The binder, a nanobody, covers a mostly helical face of a RelE/StbE-family mRNA interferase toxin from Nitrososphaerota, where charged and hydrophobic side chains lie close together.

Target sequence: MEKYRIQVARRFEKDFRTLDWEMKRRADSIIRRLEAEPFIGKPLRGELKGKRSLRIGNYRIIYVIDEKNRIITLLTIRPRRTAYR

Starting nanobody: QVQLVESGGGLVQAGGSLRLACIASGRTSGVTAMAWFRQAPGKEREFVAAIPWLLGAPYYGESVKGRFTISRDNAKNTVYLQMNRLKPEDTAVYFCAALTEGASVKTASLEGVFWGQGTQVTVSS

Predicted structure:
Amino acid sequence: MEKYRIQVARRFEKDFRTLDWEMKRRADSIIRRLEAEPFIGKPLRGELKGKRSLRIGNYRIIYVIDEKNRIITLLTIRPRRTAYR
Amino acid sequence: QVQLVESGGGLVQAGGSLRLACIASGRTSGVTAMAWFRQAPGKEREFVAAIPWLLGAPYYGESVKGRFTISRDNAKNTVYLQMNRLKPEDTAVYFCAALTEGASVKTASLEGVFWGQGTQVTVSS
Repeated sequence: MEKYRIQVARRFEKDFRTLDWEMKRRADSIIRRLEAEPFIGKPLRGELKGKRSLRIGNYRIIYVIDEKNRIITLLTIRPRRTAYR
Repeated sequence: QVQLVESGGGLVQAGGSLRLACIASGRTSGVTAMAWFRQAPGKEREFVAAIPWLLGAPYYGESVKGRFTISRDNAKNTVYLQMNRLKPEDTAVYFCAALTEGASVKTASLEGVFWGQGTQVTVSS
């Protein structure tokens, strides 16, 4: 078994419910990729060190990886902040 | 290419229940959601329900909301449609569908949809 298991934090669950259907479907598809490719998100720094960010259109998913237990925890999905672009 | 096999259709009296199943096999990369559609004779294919590939959060057509439930077993690559309080107007061929990024149930765009062969559901009065 090489796939990681997905766990969903309460904040992520709330955020996900607010998405429209097409964004829900798109986010679900990207999350499915994480099961096989957990490291495709960008590592974050500073106060978010140890977390990763994965972009989906105007949103990003923040998540953490537990490599030892092969678990990914989805923390939040929120609008991507754009500065200058 | 993804292959879809439906089962569970049949004849049932009004007020009864049926559970349809759809097993997906073959290449499922690119599939973003599973769905059910139905088509009664002489009518256009009608959206019934859809569910994202991995997480819950189903979406239902108005005519079935509250009576039908779509669910998924990821380990078996199987999607289910639990149909309760069936009515004669639910009589149709029910099609399992695998939706890719190009498909949209909102705009009735059916490009990027892979279809099963369908299973007949007949509801007698």

Numbering runs sequentially along each chain, with no antibody scheme. All structures and outcomes are model predictions, and experiments might show otherwise.

At the start, CDR1 meets the target's Arg25, Ser29 and Arg32. CDR2 stretches from the target's Trp21 across Asp28 to Phe16 and Ile31, while CDR3 hydrogen-bonds to its Glu22 and Arg25. Mutations are always in the binder, and each variant is made from, and compared with, the running best.

## Variant 1

T32Y + Y59L is predicted to be unfavorable for binding. The model cannot place this variant reliably, so its contacts are unknown. Binder Thr32 hydrogen-bonds to the target's Arg25, and binder Tyr59 rests against the target's Trp21. Crowding at the first site or losing the ring at the second could be responsible. The starting design stays.

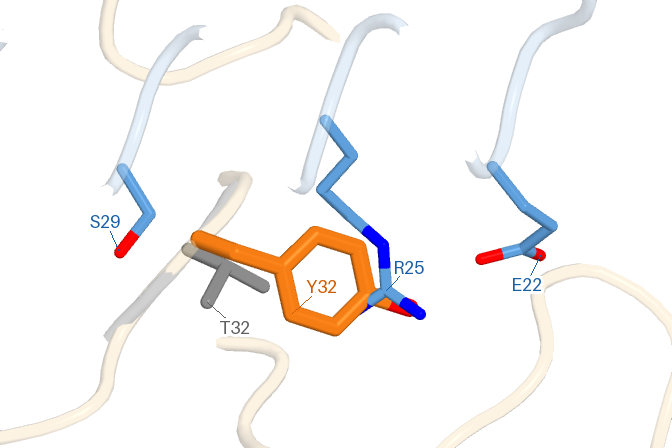
T32Y laid onto the earlier design's pose, with the old side chain gray, the new one orange and target Glu22, Arg25 and Ser29 blue. In every panel, a dashed line is a polar contact in that particular model; the description keeps to bonds found in a majority of the models.

## Variant 2

Per the model, Y59F + S109N probably enhances recognition of the target. Binder Phe59 meets the target's Trp21 as tyrosine did, suggesting the hydroxyl is dispensable. Position 109 makes no lasting contact either way, and binder Leu54 leaves the target's Glu35. These contacts do not explain the gain. Both mutations enter the running best.

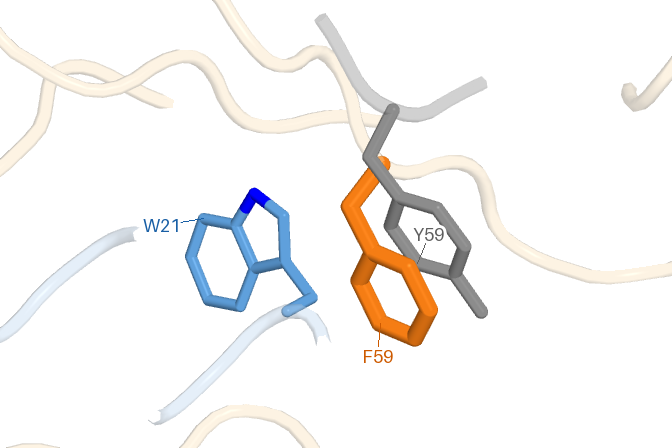
Y59F beside target Trp21.

## Variant 3

Following W53D + V105N, predicted binding is greatly reduced, and no dependable pose emerges. Binder Trp53 lies against the target's Arg32, with its backbone bonded to Asp28. Aspartate removes that broad surface and may repel Asp28. Binder Val105 only grazes the target's Trp21 and Glu22, though its replacement may also contribute.

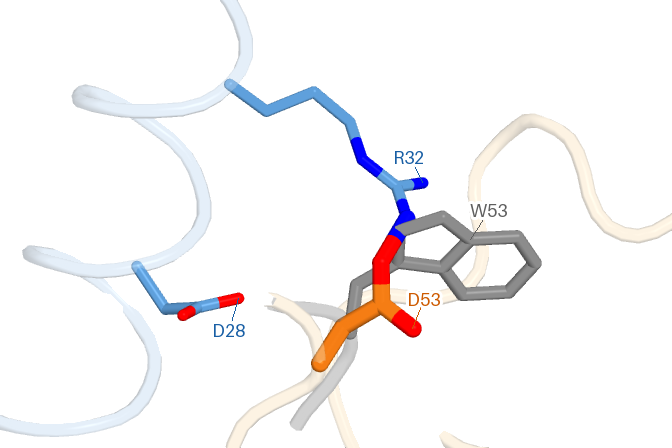
W53D with target Asp28 and Arg32.

## Variant 4

The computed binding call for P52D + G56P is a large loss, with the binder's placement uncertain. Binder Pro52 sits against the target's Trp21 and Asp28, so aspartate would probably bury a charge beside another acid. Binder Gly56 makes little contact, but proline there could distort CDR2.

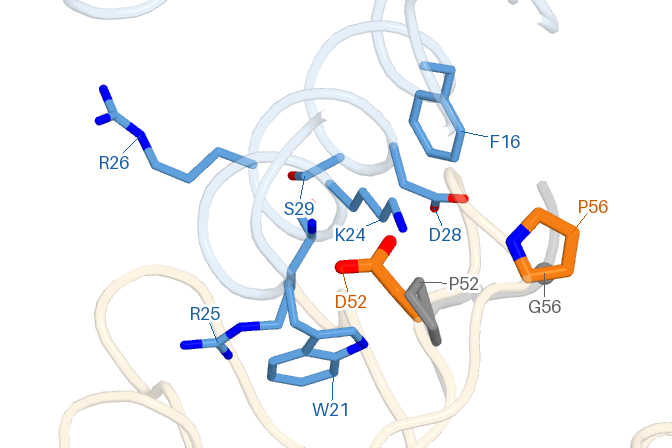
P52D + G56P laid onto the earlier design's pose, with target Phe16, Trp21, Arg25 and Asp28 among the residues drawn.

## Variant 5

P52T + L55F + A57S is predicted to be strongly favorable. Binder Thr52 keeps proline's contacts, reaches the target's Arg25 and adds a hydrogen bond to Asp28. Binder Phe55 extends leucine's contact with the target's Phe16 to Val8, Asp28 and Ile31. Binder Ser57 leaves Phe16 but keeps alanine's contact with the target's Lys24 and its backbone bond to Trp21.

A small hydrogen-bond donor beside the acid and a ring in the hydrophobic patch both make chemical sense, but this variant cannot divide the credit. All three mutations join the running best.

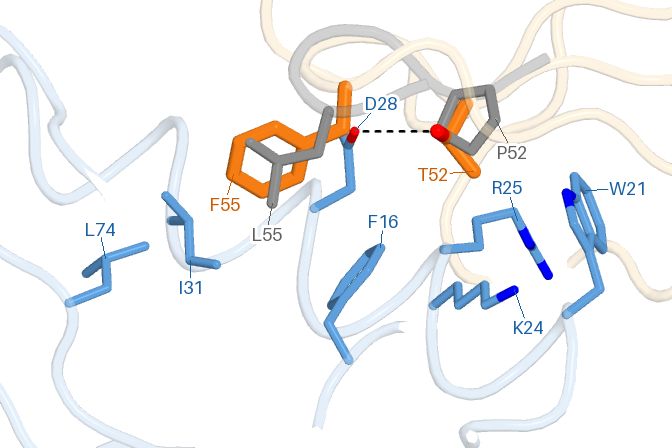
L55F + P52T with target Phe16, Trp21, Asp28 and Ile31 among the surrounding residues.

## Variant 6

Per the model, T32H + L54F + P58A probably impairs recognition severely. Binder His32 hydrogen-bonds to the target's Ser29 but gives up threonine's hold on Arg25. Binder Phe54 gains the target's Ile6, while Ala58 loses proline's faint touch on Trp21. Backbone bonds from binder Ser57 to the target's Trp21 and from binder Val105 to Glu22 also disappear. The added hydrophobic contact apparently cannot offset these losses.

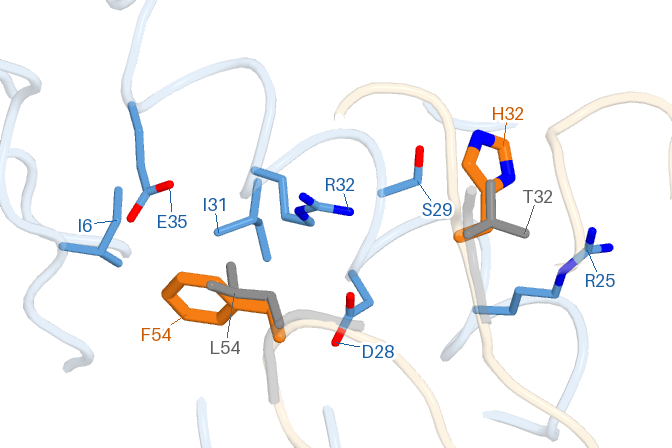
L54F + T32H with nearby target residues, including Ile6, Arg25, Ser29 and Ile31.

## Variant 7

Following A33V + T52R + S57Y, modelled binding falls sharply, and the complex is too uncertain to read. All three mutations enlarge small residues that contact the target's Trp21, so crowding is a plausible cause. Arginine might pair with the target's Asp28, but it would also approach Arg25.

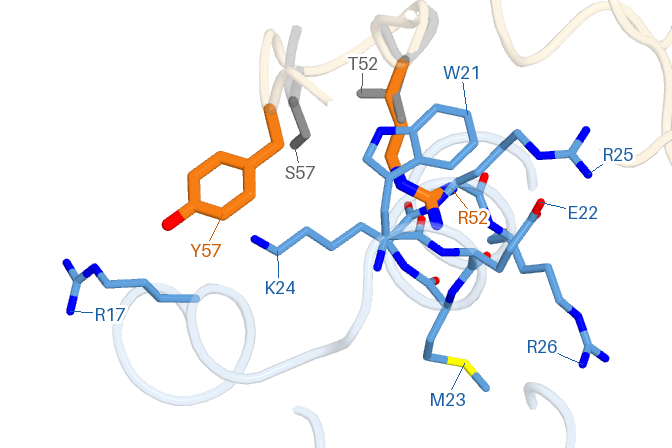
T52R + S57Y laid onto the earlier design's pose, near target residues including Trp21, Lys24 and Arg25.

## Variant 8

The computed binding call for F55L + F59Y is essentially no change. Both mutations restore starting residues. Binder Leu55 retains the target's Phe16 and the backbone bond to Asp28 but loses Val8 and Ile31, while binder Tyr59 still meets Trp21. Unless the reversions offset each other, variant 5 probably owes more to P52T, A57S or both than to L55F. The running best keeps both phenylalanines.

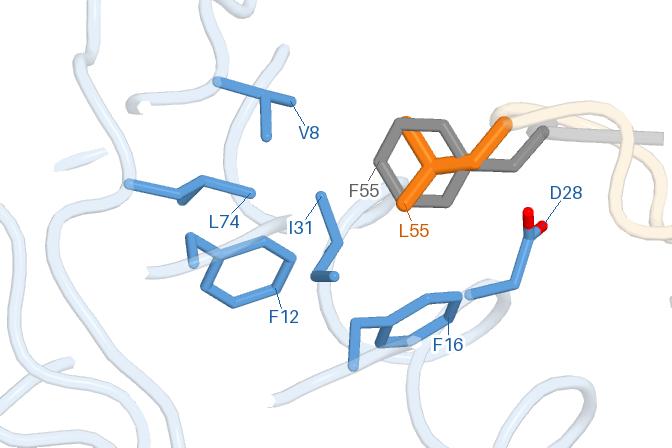
F55L with surrounding target residues, including Val8, Phe16 and Ile31.

## Variant 9

W53F + L54V + L99Y is predicted to be strongly unfavorable and yields no trustworthy pose. Binder Trp53 and Leu54 together cover the target's Arg32, with Leu54 also reaching Ile31, so smaller side chains may cover too little. Tyrosine also adds bulk where binder Leu99 just skirts the target's Trp21 and Arg25.

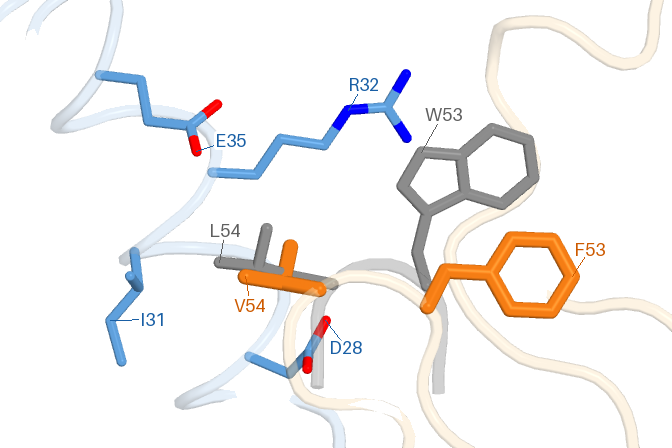
L54V + W53F with target Asp28, Ile31, Arg32 and Glu35.

## Variant 10

Per the model, S57F + S104L probably impairs recognition greatly. Binder Phe57 keeps serine's contacts and adds the target's Phe16, while Leu104, like serine, only brushes the target's Glu22 and Arg25. Binder Lys106 slips off Glu22. These modest changes do not account for so large a drop.

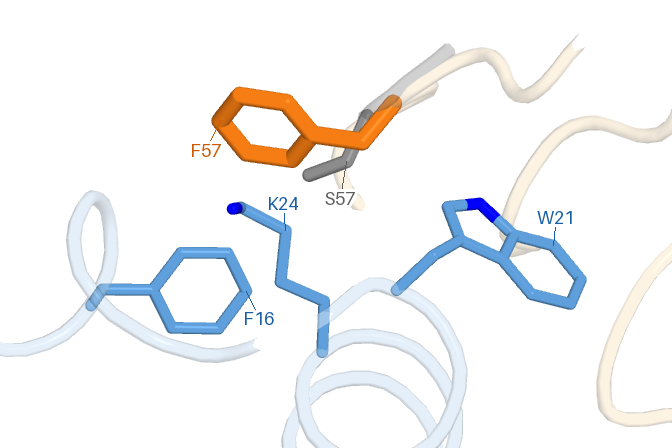
S57F with target Phe16, Trp21 and Lys24.

## Variant 11

Following T52Y + L54F + L99F, predicted binding is much reduced, with no credible placement. Tyrosine probably cannot fit where binder Thr52 nestles among the target's Trp21, Arg25 and Asp28. The new rings at binder 54, by the target's Ile31, and at 99, by Trp21, may add to the crowding.

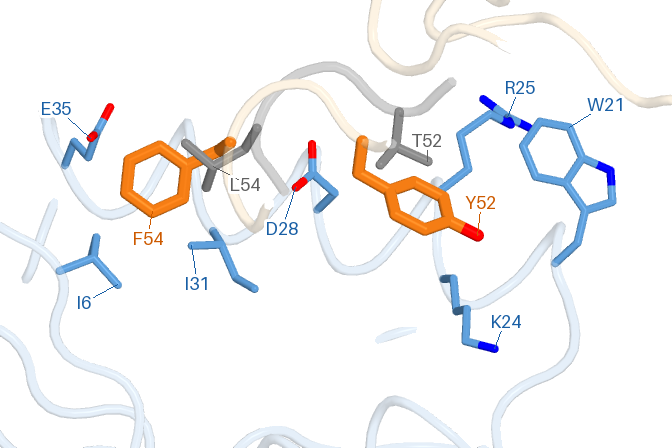
L54F + T52Y with target Trp21, Arg25, Asp28 and Ile31 among the residues drawn.

## Variant 12

The computed binding call for S29A + T32L + L99M is a large loss. Binder Leu32 cannot make threonine's hydrogen bond to the target's Arg25 and only skims the surface. Binder position 29 stays marginal, and Met99 has no persistent contact. Backbone bonds from binder Thr100 to the target's Arg25 and from binder Val105 to Glu22 also go, suggesting that both CDR1 and CDR3 loosen.

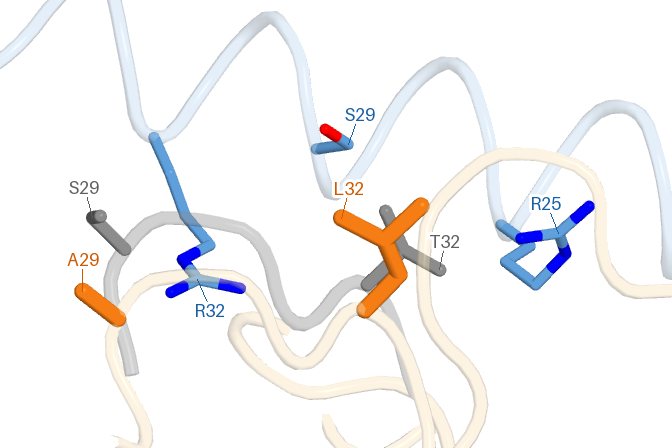
T32L + S29A with target Arg25, Ser29 and Arg32.

## Variant 13

P58Y + L99F is predicted to be unfavorable. Binder Tyr58 only grazes the target's Trp21, as proline did, and binder Phe99 keeps just a faint contact with Arg25. The contacts say little about the decline, though a change in loop shape is possible.

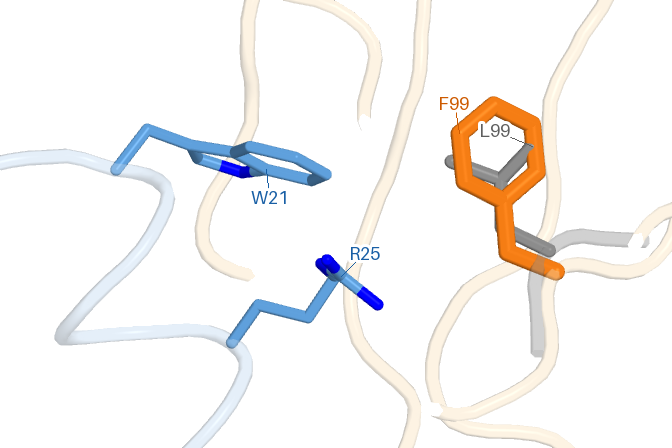
L99F with target Trp21 and Arg25.

## Variant 14

Per the model, S29Y + A50L + S104K probably impairs recognition severely. Binder Tyr29 and Lys104 lose the light contacts their serines made. Binder Leu50 still meets the target's Trp21, but binder Ala33, Thr52 and Ser57 all lose their hold on that residue. The longer side chain at 50 may push the tryptophan out of its cradle.

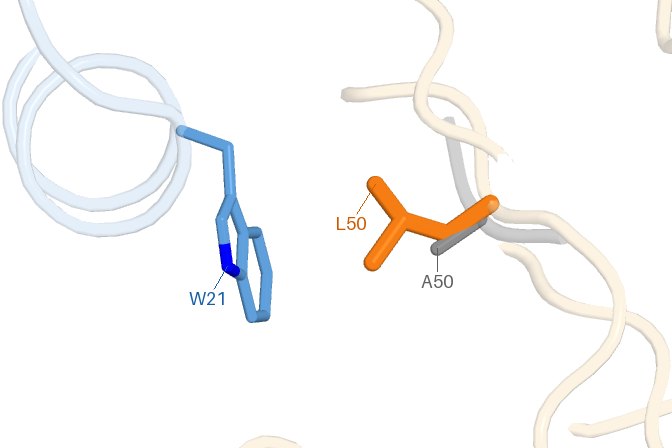
A50L beside target Trp21.

## Variant 15

Following A50D + I51E + F55W, modelled binding drops steeply, and the pose is unresolved. Binder Ala50 contacts the target's Trp21 and Ile51 lies at its fringe, so charges there may be costly to bury. Tryptophan may also overfill the hydrophobic patch by the target's Phe16.

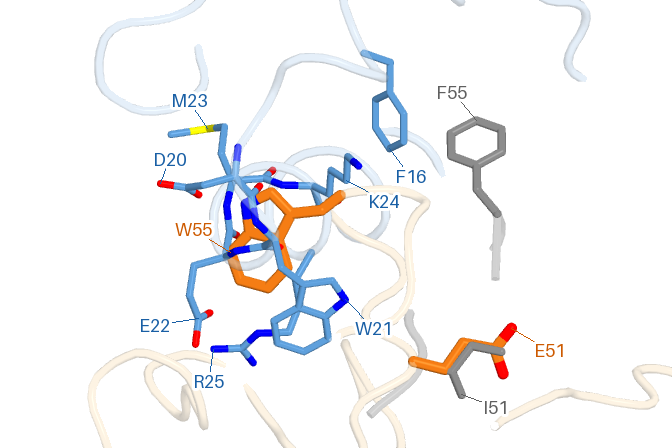
F55W + I51E laid onto the earlier design's pose, near target residues including Phe16 and Trp21.

## Variant 16

The computed binding call for I51V + L99R + S104K is a loss. Binder Arg99 forms a salt bridge with the target's Glu22 but also presses close to the like-charged Arg25, which loses its backbone bond from binder Thr100. Binder Val51 remains peripheral and Lys104 is disengaged. Repulsion and the disturbed contacts may outweigh the new ion pair.

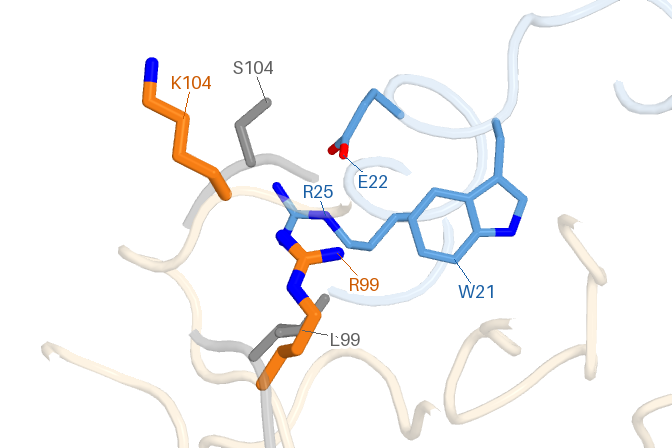
L99R + S104K with target Trp21, Glu22 and Arg25.

## Variant 17

T28I + G30S + V31T is predicted to be favorable. Binder Thr31 keeps valine's backbone bond to the target's Arg32, Ile28 loses threonine's, and position 30 stays clear of the target. Binder Trp53 also loses its backbone bond to the target's Asp28. The contacts do not explain the gain, which might come from CDR1's conformation. All three mutations enter the running best.

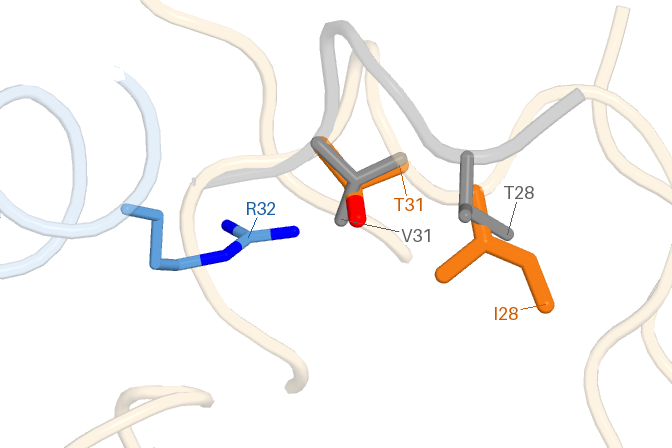
V31T + T28I beside target Arg32.

## Variant 18

Per the model, T32P + S104T + V105G probably impairs recognition greatly. Binder Pro32 abandons the target's Arg25 and Ser29 for Arg32. Binder Thr104 loses serine's hydrogen bond to the target's Glu22, and Gly105 loses valine's contacts with Trp21 and Glu22. The target's Asp28 regains a bond from binder Trp53 but loses those from Thr52 and Phe55, suggesting a shift across the interface.

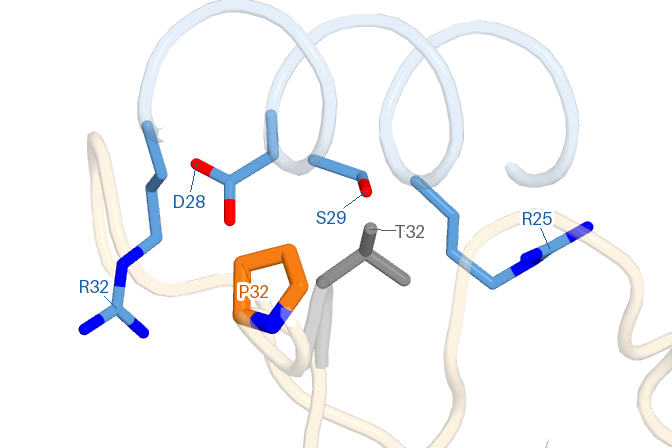
T32P with target Arg25, Asp28, Ser29 and Arg32, the old binder laid onto the new pose.

## What the predictions favor

Variant 17 is the best overall, with a confidently modelled interface and far better predicted binding than the start. It carries T28I + G30S + V31T + P52T + L55F + A57S + Y59F + S109N.

Final nanobody: QVQLVESGGGLVQAGGSLRLACIASGRISSTTAMAWFRQAPGKEREFVAAITWLFGSPFYGESVKGRFTISRDNAKNTVYLQMNRLKPEDTAVYFCAALTEGASVKTANLEGVFWGQGTQVTVSS

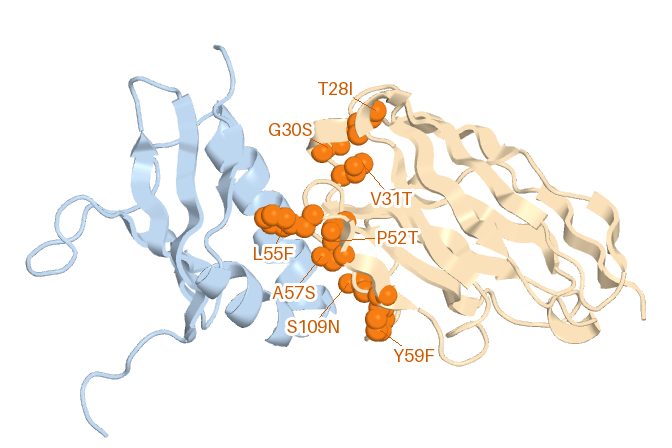
The final complex, with the target pale blue, the binder pale orange and side chains that differ from the start as orange spheres.

Every variant combines mutations, so preferences at single positions are inferences. The predictions favor cradling the target's Trp21 with small binder residues (Ala33, Ala50, Thr52 and Ser57), flanked by an aromatic ring at 59. Around the target's Arg25 and Asp28, they favor compact hydroxyl side chains at binder 32 and 52, supported by backbone bonds from 54, 55, 100 and 103.

Larger hydrophobic residues suit the tip of CDR2: binder Trp53 and Leu54 over the target's Arg32, and phenylalanine or leucine at 55 against its Phe16. In CDR3, the predictions favor keeping Ser104, Val105 and Lys106 around the target's Glu22, with Lys106 also pairing with Asp20.

They disfavor bulk or charge around the target's Trp21, acids near its Asp28, positive charge beside its Arg25, and replacing binder Thr32 or Leu99. An added contact is not enough on its own, since several variants gain one and still have weaker predicted binding.